The target is ribosome hibernation promoting factor from Bacteroidota. The site lies near its N terminus, where a strand runs through a loop into a helix, and the binder is an antibody Fv.

Target sequence: MNVKLNVRSVNFDADRKLINFIQERLNKLTHFFDRIIEADVYLKVDNNHEIENKTVEIRLMIPGNDLFAKKTAKNFEAATDEVTEALRRQAKKRKEKVWGVQ

Starting Fv: VH: EVQLVESGGGLVKPGGSLRLSCAASGFTFGGAQMHWVRQTPEKRLEWVATITSLDGDTYFPDSVKGRFTISRDNAKNSLYLQMNSLRAEDTAVYYCARLINTYNTNYYNQMGVWGQGTTVTVSS VL: DIVMTQTPLSLSVTPGQPASISCKSSQRLLDPLGNTVLNWYLQKPGQSPQLLIYYASNRYSGVPDRFSGSGSGTDFTLKISRVEAEDVGVYYCMQTLEEPYTFGGGTKVEIK

Structure prediction before any mutation:
């Protein structure tokens, strides 16, 4: 099941391999959320000479509210893994607090 | 002002080689996915090569795969097409281009710009 | 490969009258993000192609509002509500859903 993505890249053309990687990682989140409406993905490269200058922001839209995570790493794949893990942890905390909704 | 200027076209015999260059200005070249597209004498357009911005991955149609190589030098804002084992059917006007990017909803990255072209003629 | 078929091959239009160009693809041009990846270009005489419409219906910057694109799935249309002299040239549709990227064969628009 594919999570609906809205992708925005800033100052670079994202390639198909990167978008597919992000899609695959977000699709795995459907194991931890009953319903994902869509995800807004924001990709940025900072020109500040730092090694870790690739930022991924994801706003995950679920019933009731949106979840958000933002991570910076040396490549977008690593940042995506960090963001999806952060979102997974938020899902776990939400389920523990919301009885009868799973 | 965004510009793409091709050079290096000319007359070459079948089996020969030619290297095309494209000078880019007016946008962040290093972040751009770049393409070569050719137009045959019959005015048909054919995509020839792509090079990605992040990893420099390259893609080609079967008609040129193994004969053509695309490369870039981001420090010089330059794109290149190395054409080997040329055939009569490679005769065309060759354009350097930045095309609309698939999987991109970022309004600021949507750019459809072509150079003025350089003519390659492969003839005995 | 995705085959792109344009009709008509040529079109002779009285100035001020509408024009319509069809492009059909051999498969759906819908990407996983929900975008219809079909673009329209105009090549004026002696010039390189210039982008008119991207993602089937979005006018590129600087393109007059007399140009419009429509369609989804496999059937696409470019319309010019009122043809002007500067609209003369060859129109191409293009898909960038998957490699090899492919173009329609072109539609030549002339003023009669």

Fv residues carry HC (heavy chain) or LC (light chain) and are numbered sequentially along each chain; unprefixed residues belong to the target. At the site, the strand spans L5 to V10, the loop N11 to D15, and the helix begins at R16. All structures and binding effects are computed, not measured. Each design is compared with the parent sequence, the best so far, and its substitutions carry forward only if it improves on that parent.

In the HC L54W, LC L33F variant, predicted recognition of the target is far poorer. In the parent, HC L54 rests against F12 and F76, and LC L33 against L5 and V7. The variant has no reliable pose; one or both aromatic rings may be too bulky for these hydrophobic patches.

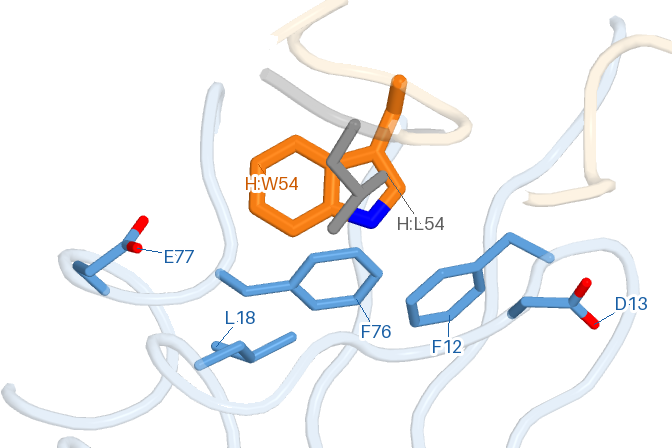
HC L54W, with the old side chain gray, the new one orange, and target residues including F12, L18 and F76 blue. In every panel, a dashed line is a polar contact in that particular model; the description keeps to bonds found in a majority of the models.

HC L54E with HC Y103Q and LC N35F appears to impair predicted binding severely, and the complex cannot be placed with confidence. Plausible costs are a charge beside F12 and F76 and loss of the HC Y103 ring against R16 and I19. LC N35 has no stable contact to lose.

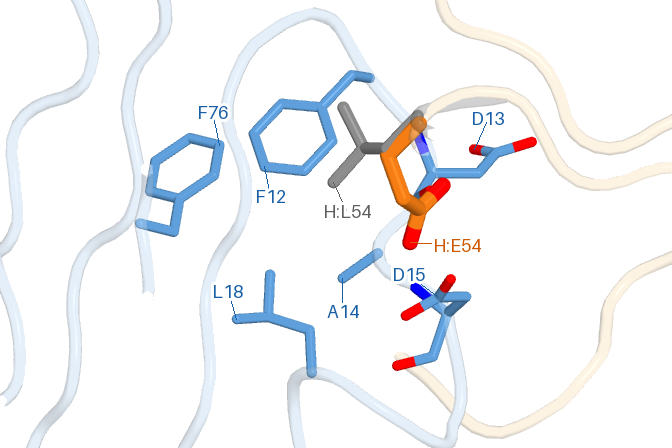
HC L54E, overlaid on the parent's pose near F12, D15, L18 and F76.

Modelled binding after HC Q33I and LC L33I is on par with that of the parent sequence. HC I33 keeps the backbone hydrogen bond to D13 and adds packing against D15, while HC T52 loses D15. LC I33 holds L5 but gives up V7, so gains and losses may cancel.

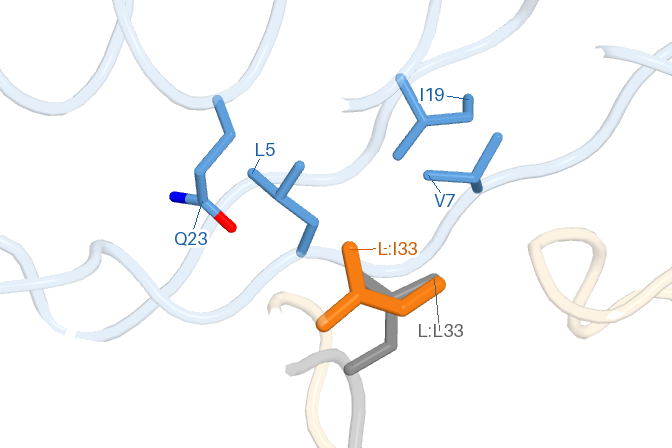
LC L33I beside L5, V7, I19 and Q23.

For the design carrying HC R98N and HC N106P, predicted association is strongly disfavored relative to the parent. The first substitution removes the salt bridge to D13, and the second puts a backbone-constraining proline where asparagine lies against R8. No dependable pose emerges, and either could be responsible.

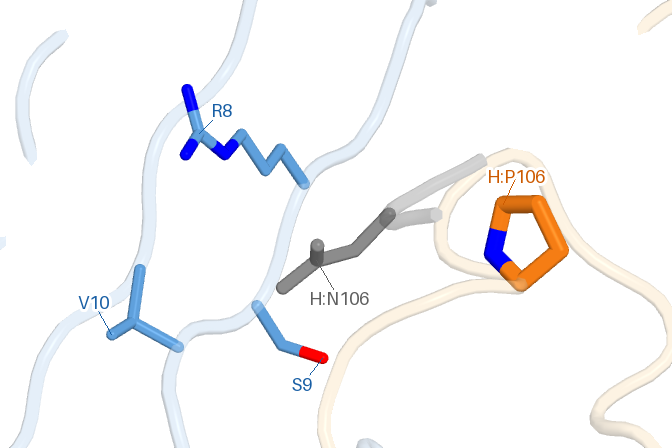
HC N106P, overlaid on the parent's pose near R8, S9 and V10.

In the HC Q33I, LC P32I variant, computed recognition is better, and this becomes the parent sequence. HC I33 again reaches both D13 and D15. LC I32 brushes I19, N20 and Q23, where proline only grazes Q23, and HC Y103 picks up A14. Broader coverage of the loop and helix may explain the gain, although neither substitution is tested alone.

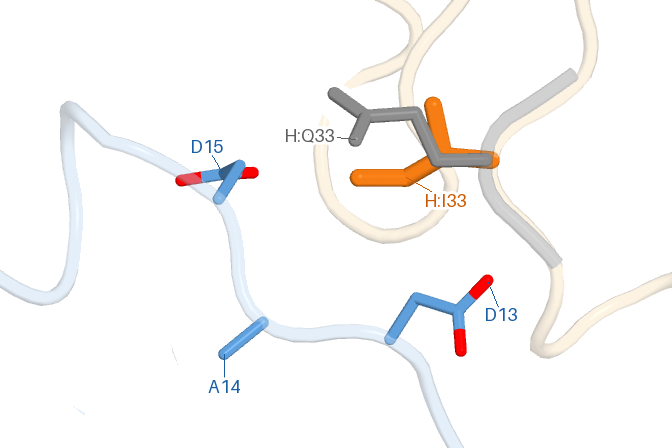
HC Q33I beside D13, A14 and D15.

HC I33S with HC D55E appears to weaken modelled binding. Serine keeps the D13 contacts but no longer reaches D15. Glutamate preserves the charge of HC D55 yet loses the salt bridge that the aspartate makes to K17 in the current parent. Either loss could contribute.

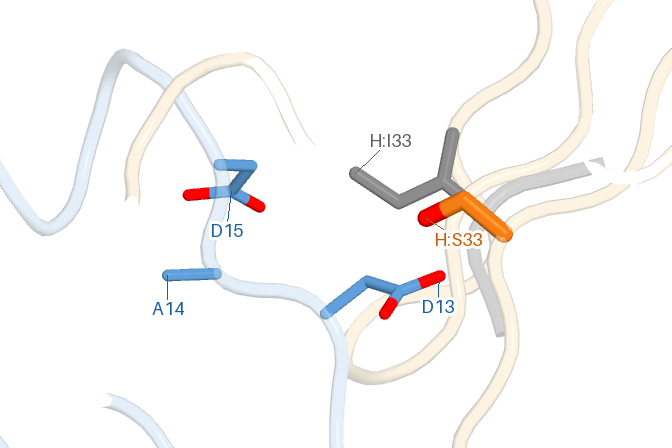
HC I33S beside D13, A14 and D15.

Predicted binding after HC S53M and HC T105Q is far worse than that of the parent. There, both small hydroxyl side chains hydrogen-bond to the target's backbone, HC S53 at D13 and HC T105 at V7. Longer side chains may not fit so close to the main chain, and methionine has no hydroxyl to offer, but the variant's pose is too uncertain to confirm this.

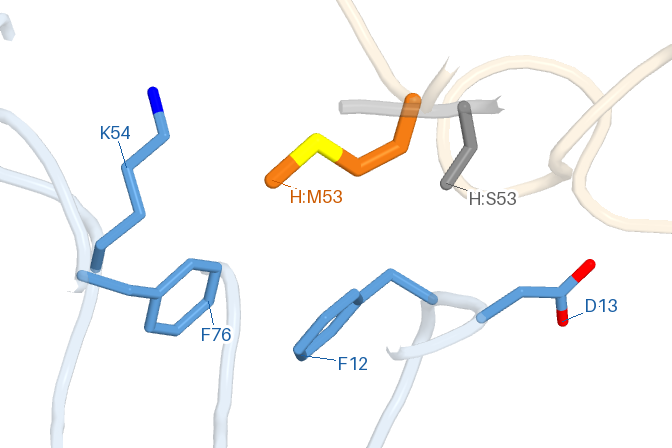
HC S53M near F12, D13, K54 and F76.

For the design carrying HC G31D and HC D55E, computed association is level with the parent sequence. HC D31 retains the backbone hydrogen bond with D13 and adds packing against N11 and F12. HC Y103 gains a hydrogen bond to S9, HC N104 meets N11, and HC Y59 meets K17. These gains may be offset by lost salt bridges, from HC D55 and HC D57 to K17 and from LC E99 to R16.

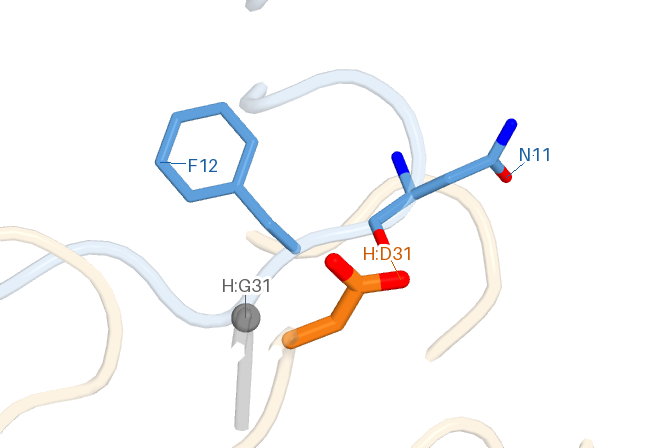
HC G31D beside N11 and F12.

In the HC A32R, HC N101W, HC N104Y variant, predicted recognition is much poorer. HC R32 forms a new salt bridge with D13, and HC Y104 lies against V7 and A14 while bonding to S9 through its backbone. However, the asparagine side-chain bond to S9 is gone, HC W101 loses both the packing against D13 and the hydrogen bond to the A14 backbone, and HC Y103 leaves A14. The small polar contacts may be worth more than those that replace them.

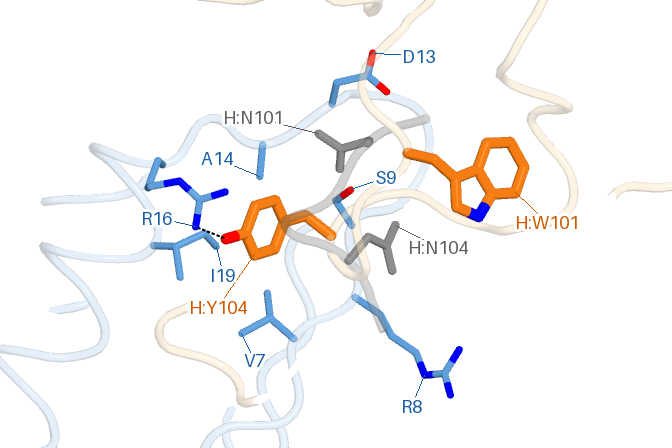
HC N104Y and HC N101W near V7, S9, D13 and A14.

HC D55W with LC I32Y appears to reduce modelled binding sharply. Tryptophan cannot keep the salt bridge to K17, and tyrosine may crowd the helix at I19, N20 and Q23. With no trustworthy pose, both explanations remain tentative.

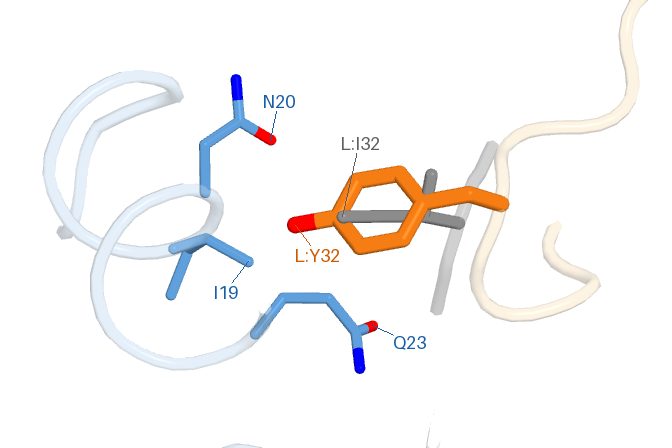
LC I32Y, overlaid on the parent's pose near I19, N20 and Q23.

Binding after HC R98S and LC L97R is expected to be far weaker than that of the parent, and the Fv finds no convincing placement. Serine gives up the salt bridge to D13, while the new arginine brings positive charge to a position that skims R16. Both designs that replace HC R98 fare badly, which suggests that its bridge matters, although each carries a second substitution.

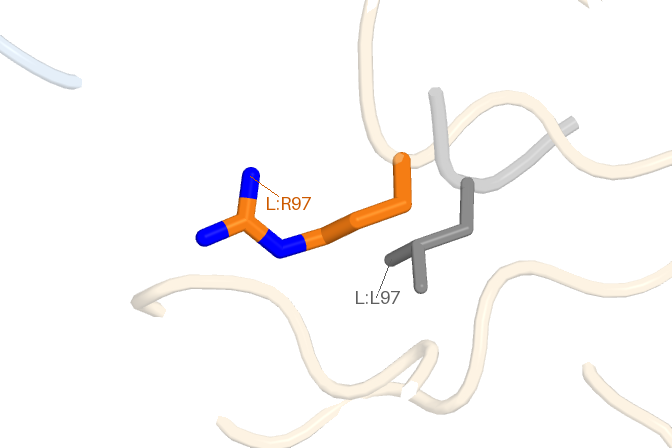
LC L97R, with no target residue near enough to be drawn.

For the design carrying HC N101Y and HC T105Y, predicted association is heavily disfavored. In the parent, HC N101 sits against D13 and bonds to the A14 backbone, and HC T105 pairs with the strand at V7. The variant's pose is unresolved, but an aromatic ring may be too large at one or both positions, in keeping with the earlier design containing HC N101W.

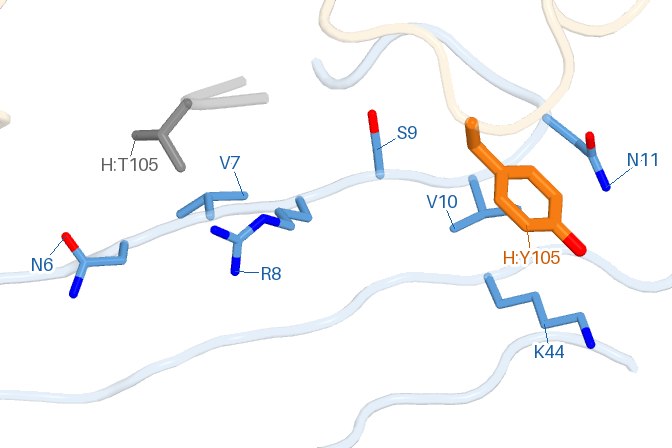
HC T105Y, overlaid on the parent's pose near N6, V7, R8 and S9.

In the HC T28N, HC T105I, HC N109E variant, computed recognition is better, and all three substitutions enter the parent sequence. HC N28 hydrogen-bonds to the N11 backbone, where threonine has no lasting contact. HC I105 trades the bonds to V7 for a main-chain bond with S9, and HC N104 gains packing against F12. Neither residue at HC 109 holds a contact in this comparison. The gain may come from a resettled fit along the strand and loop, with no single substitution clearly responsible.

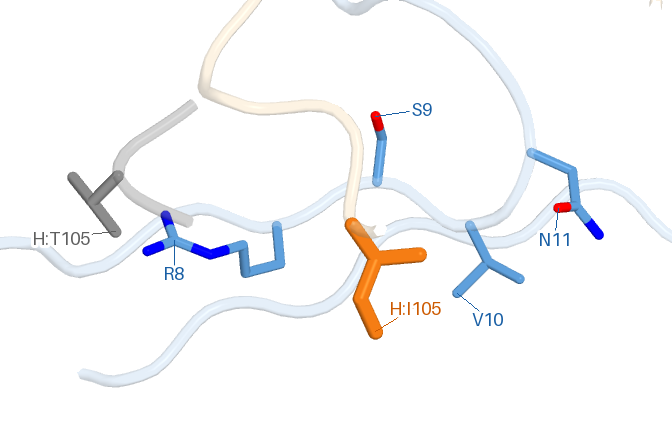
HC T105I near R8, S9, V10 and N11, with the earlier Fv overlaid on the variant's pose.

HC T102N with HC Y103L appears to leave predicted binding about unchanged. HC 102 only grazes R8 with either side chain. HC L103 keeps the main-chain bond with S9 and the packing against I19 but loses A14, and HC N104 loses F12. Leucine seems to supply enough hydrophobic surface to stand in for the ring.

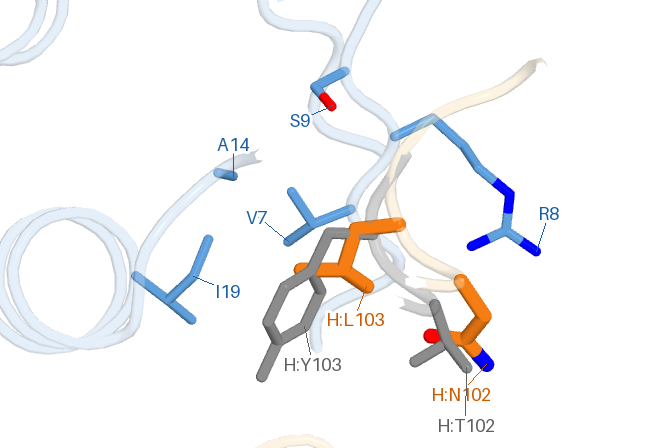
HC Y103L and HC T102N near R8, S9, A14 and I19.

Modelled binding after HC T102S and LC D31N is better than that of the parent, and both substitutions are kept. Neither new residue has a stable target contact, so direct contacts do not explain the result. Elsewhere, HC L54 gains L18 and HC Y103 gains D15 and R16, while HC Y103 loses its bond with S9 and HC N104 its contacts with F12. An indirect shift of the binding loops is one possible cause.

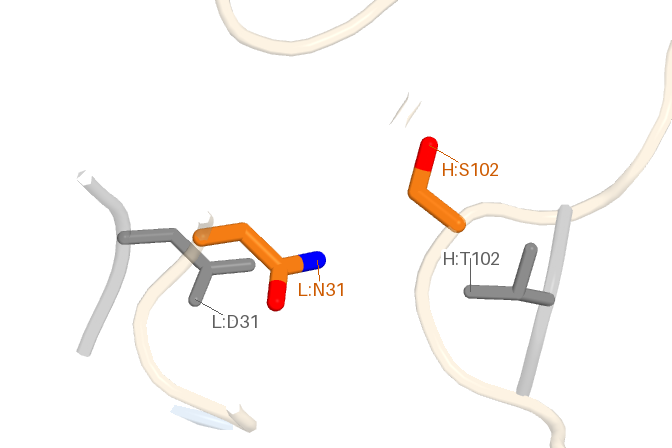
HC T102S and LC D31N, with no target residue within drawing range.

This last design is the best overall, with predicted binding far better than that of the starting Fv. It carries HC T28N, HC Q33I, HC T102S, HC T105I, HC N109E, LC D31N and LC P32I.

Final Fv: VH: EVQLVESGGGLVKPGGSLRLSCAASGFNFGGAIMHWVRQTPEKRLEWVATITSLDGDTYFPDSVKGRFTISRDNAKNSLYLQMNSLRAEDTAVYYCARLINSYNINYYEQMGVWGQGTTVTVSS VL: DIVMTQTPLSLSVTPGQPASISCKSSQRLLNILGNTVLNWYLQKPGQSPQLLIYYASNRYSGVPDRFSGSGSGTDFTLKISRVEAEDVGVYYCMQTLEEPYTFGGGTKVEIK

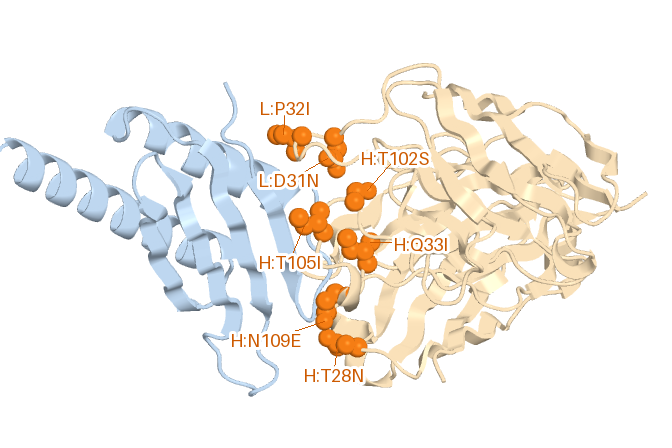
The whole final complex, with the target pale blue, the Fv pale orange, and side chains that differ from the start as orange spheres.

The predictions favor a binder that surrounds the loop at D13. That means a positive charge at HC R98, small polar side chains at HC S53 and HC N101, backbone hydrogen bonds from HC G31 and HC I33, and enough side chain at HC 33 to reach D15. Along the strand and the start of the loop, they favor hydrogen bonds to the target's backbone, made in the final complex by HC I105 at V7, HC N104 and HC N106 at S9, and HC N28 and HC E109 at N11.

On the flanks, the models prefer leucine at HC 54 against F12, L18 and F76, leucine at LC 33 against L5, V7 and I19, and tyrosine or leucine at HC 103 against I19. Acidic residues complement the start of the helix, with HC D55 and HC D57 at K17 and LC E99 at R16.

The predictions argue against removing HC R98, placing charge at HC 54, lengthening HC S53, putting proline at HC 106, or introducing large aromatics where compact residues already meet the target. Because every design combines substitutions, these preferences for individual positions remain inferences.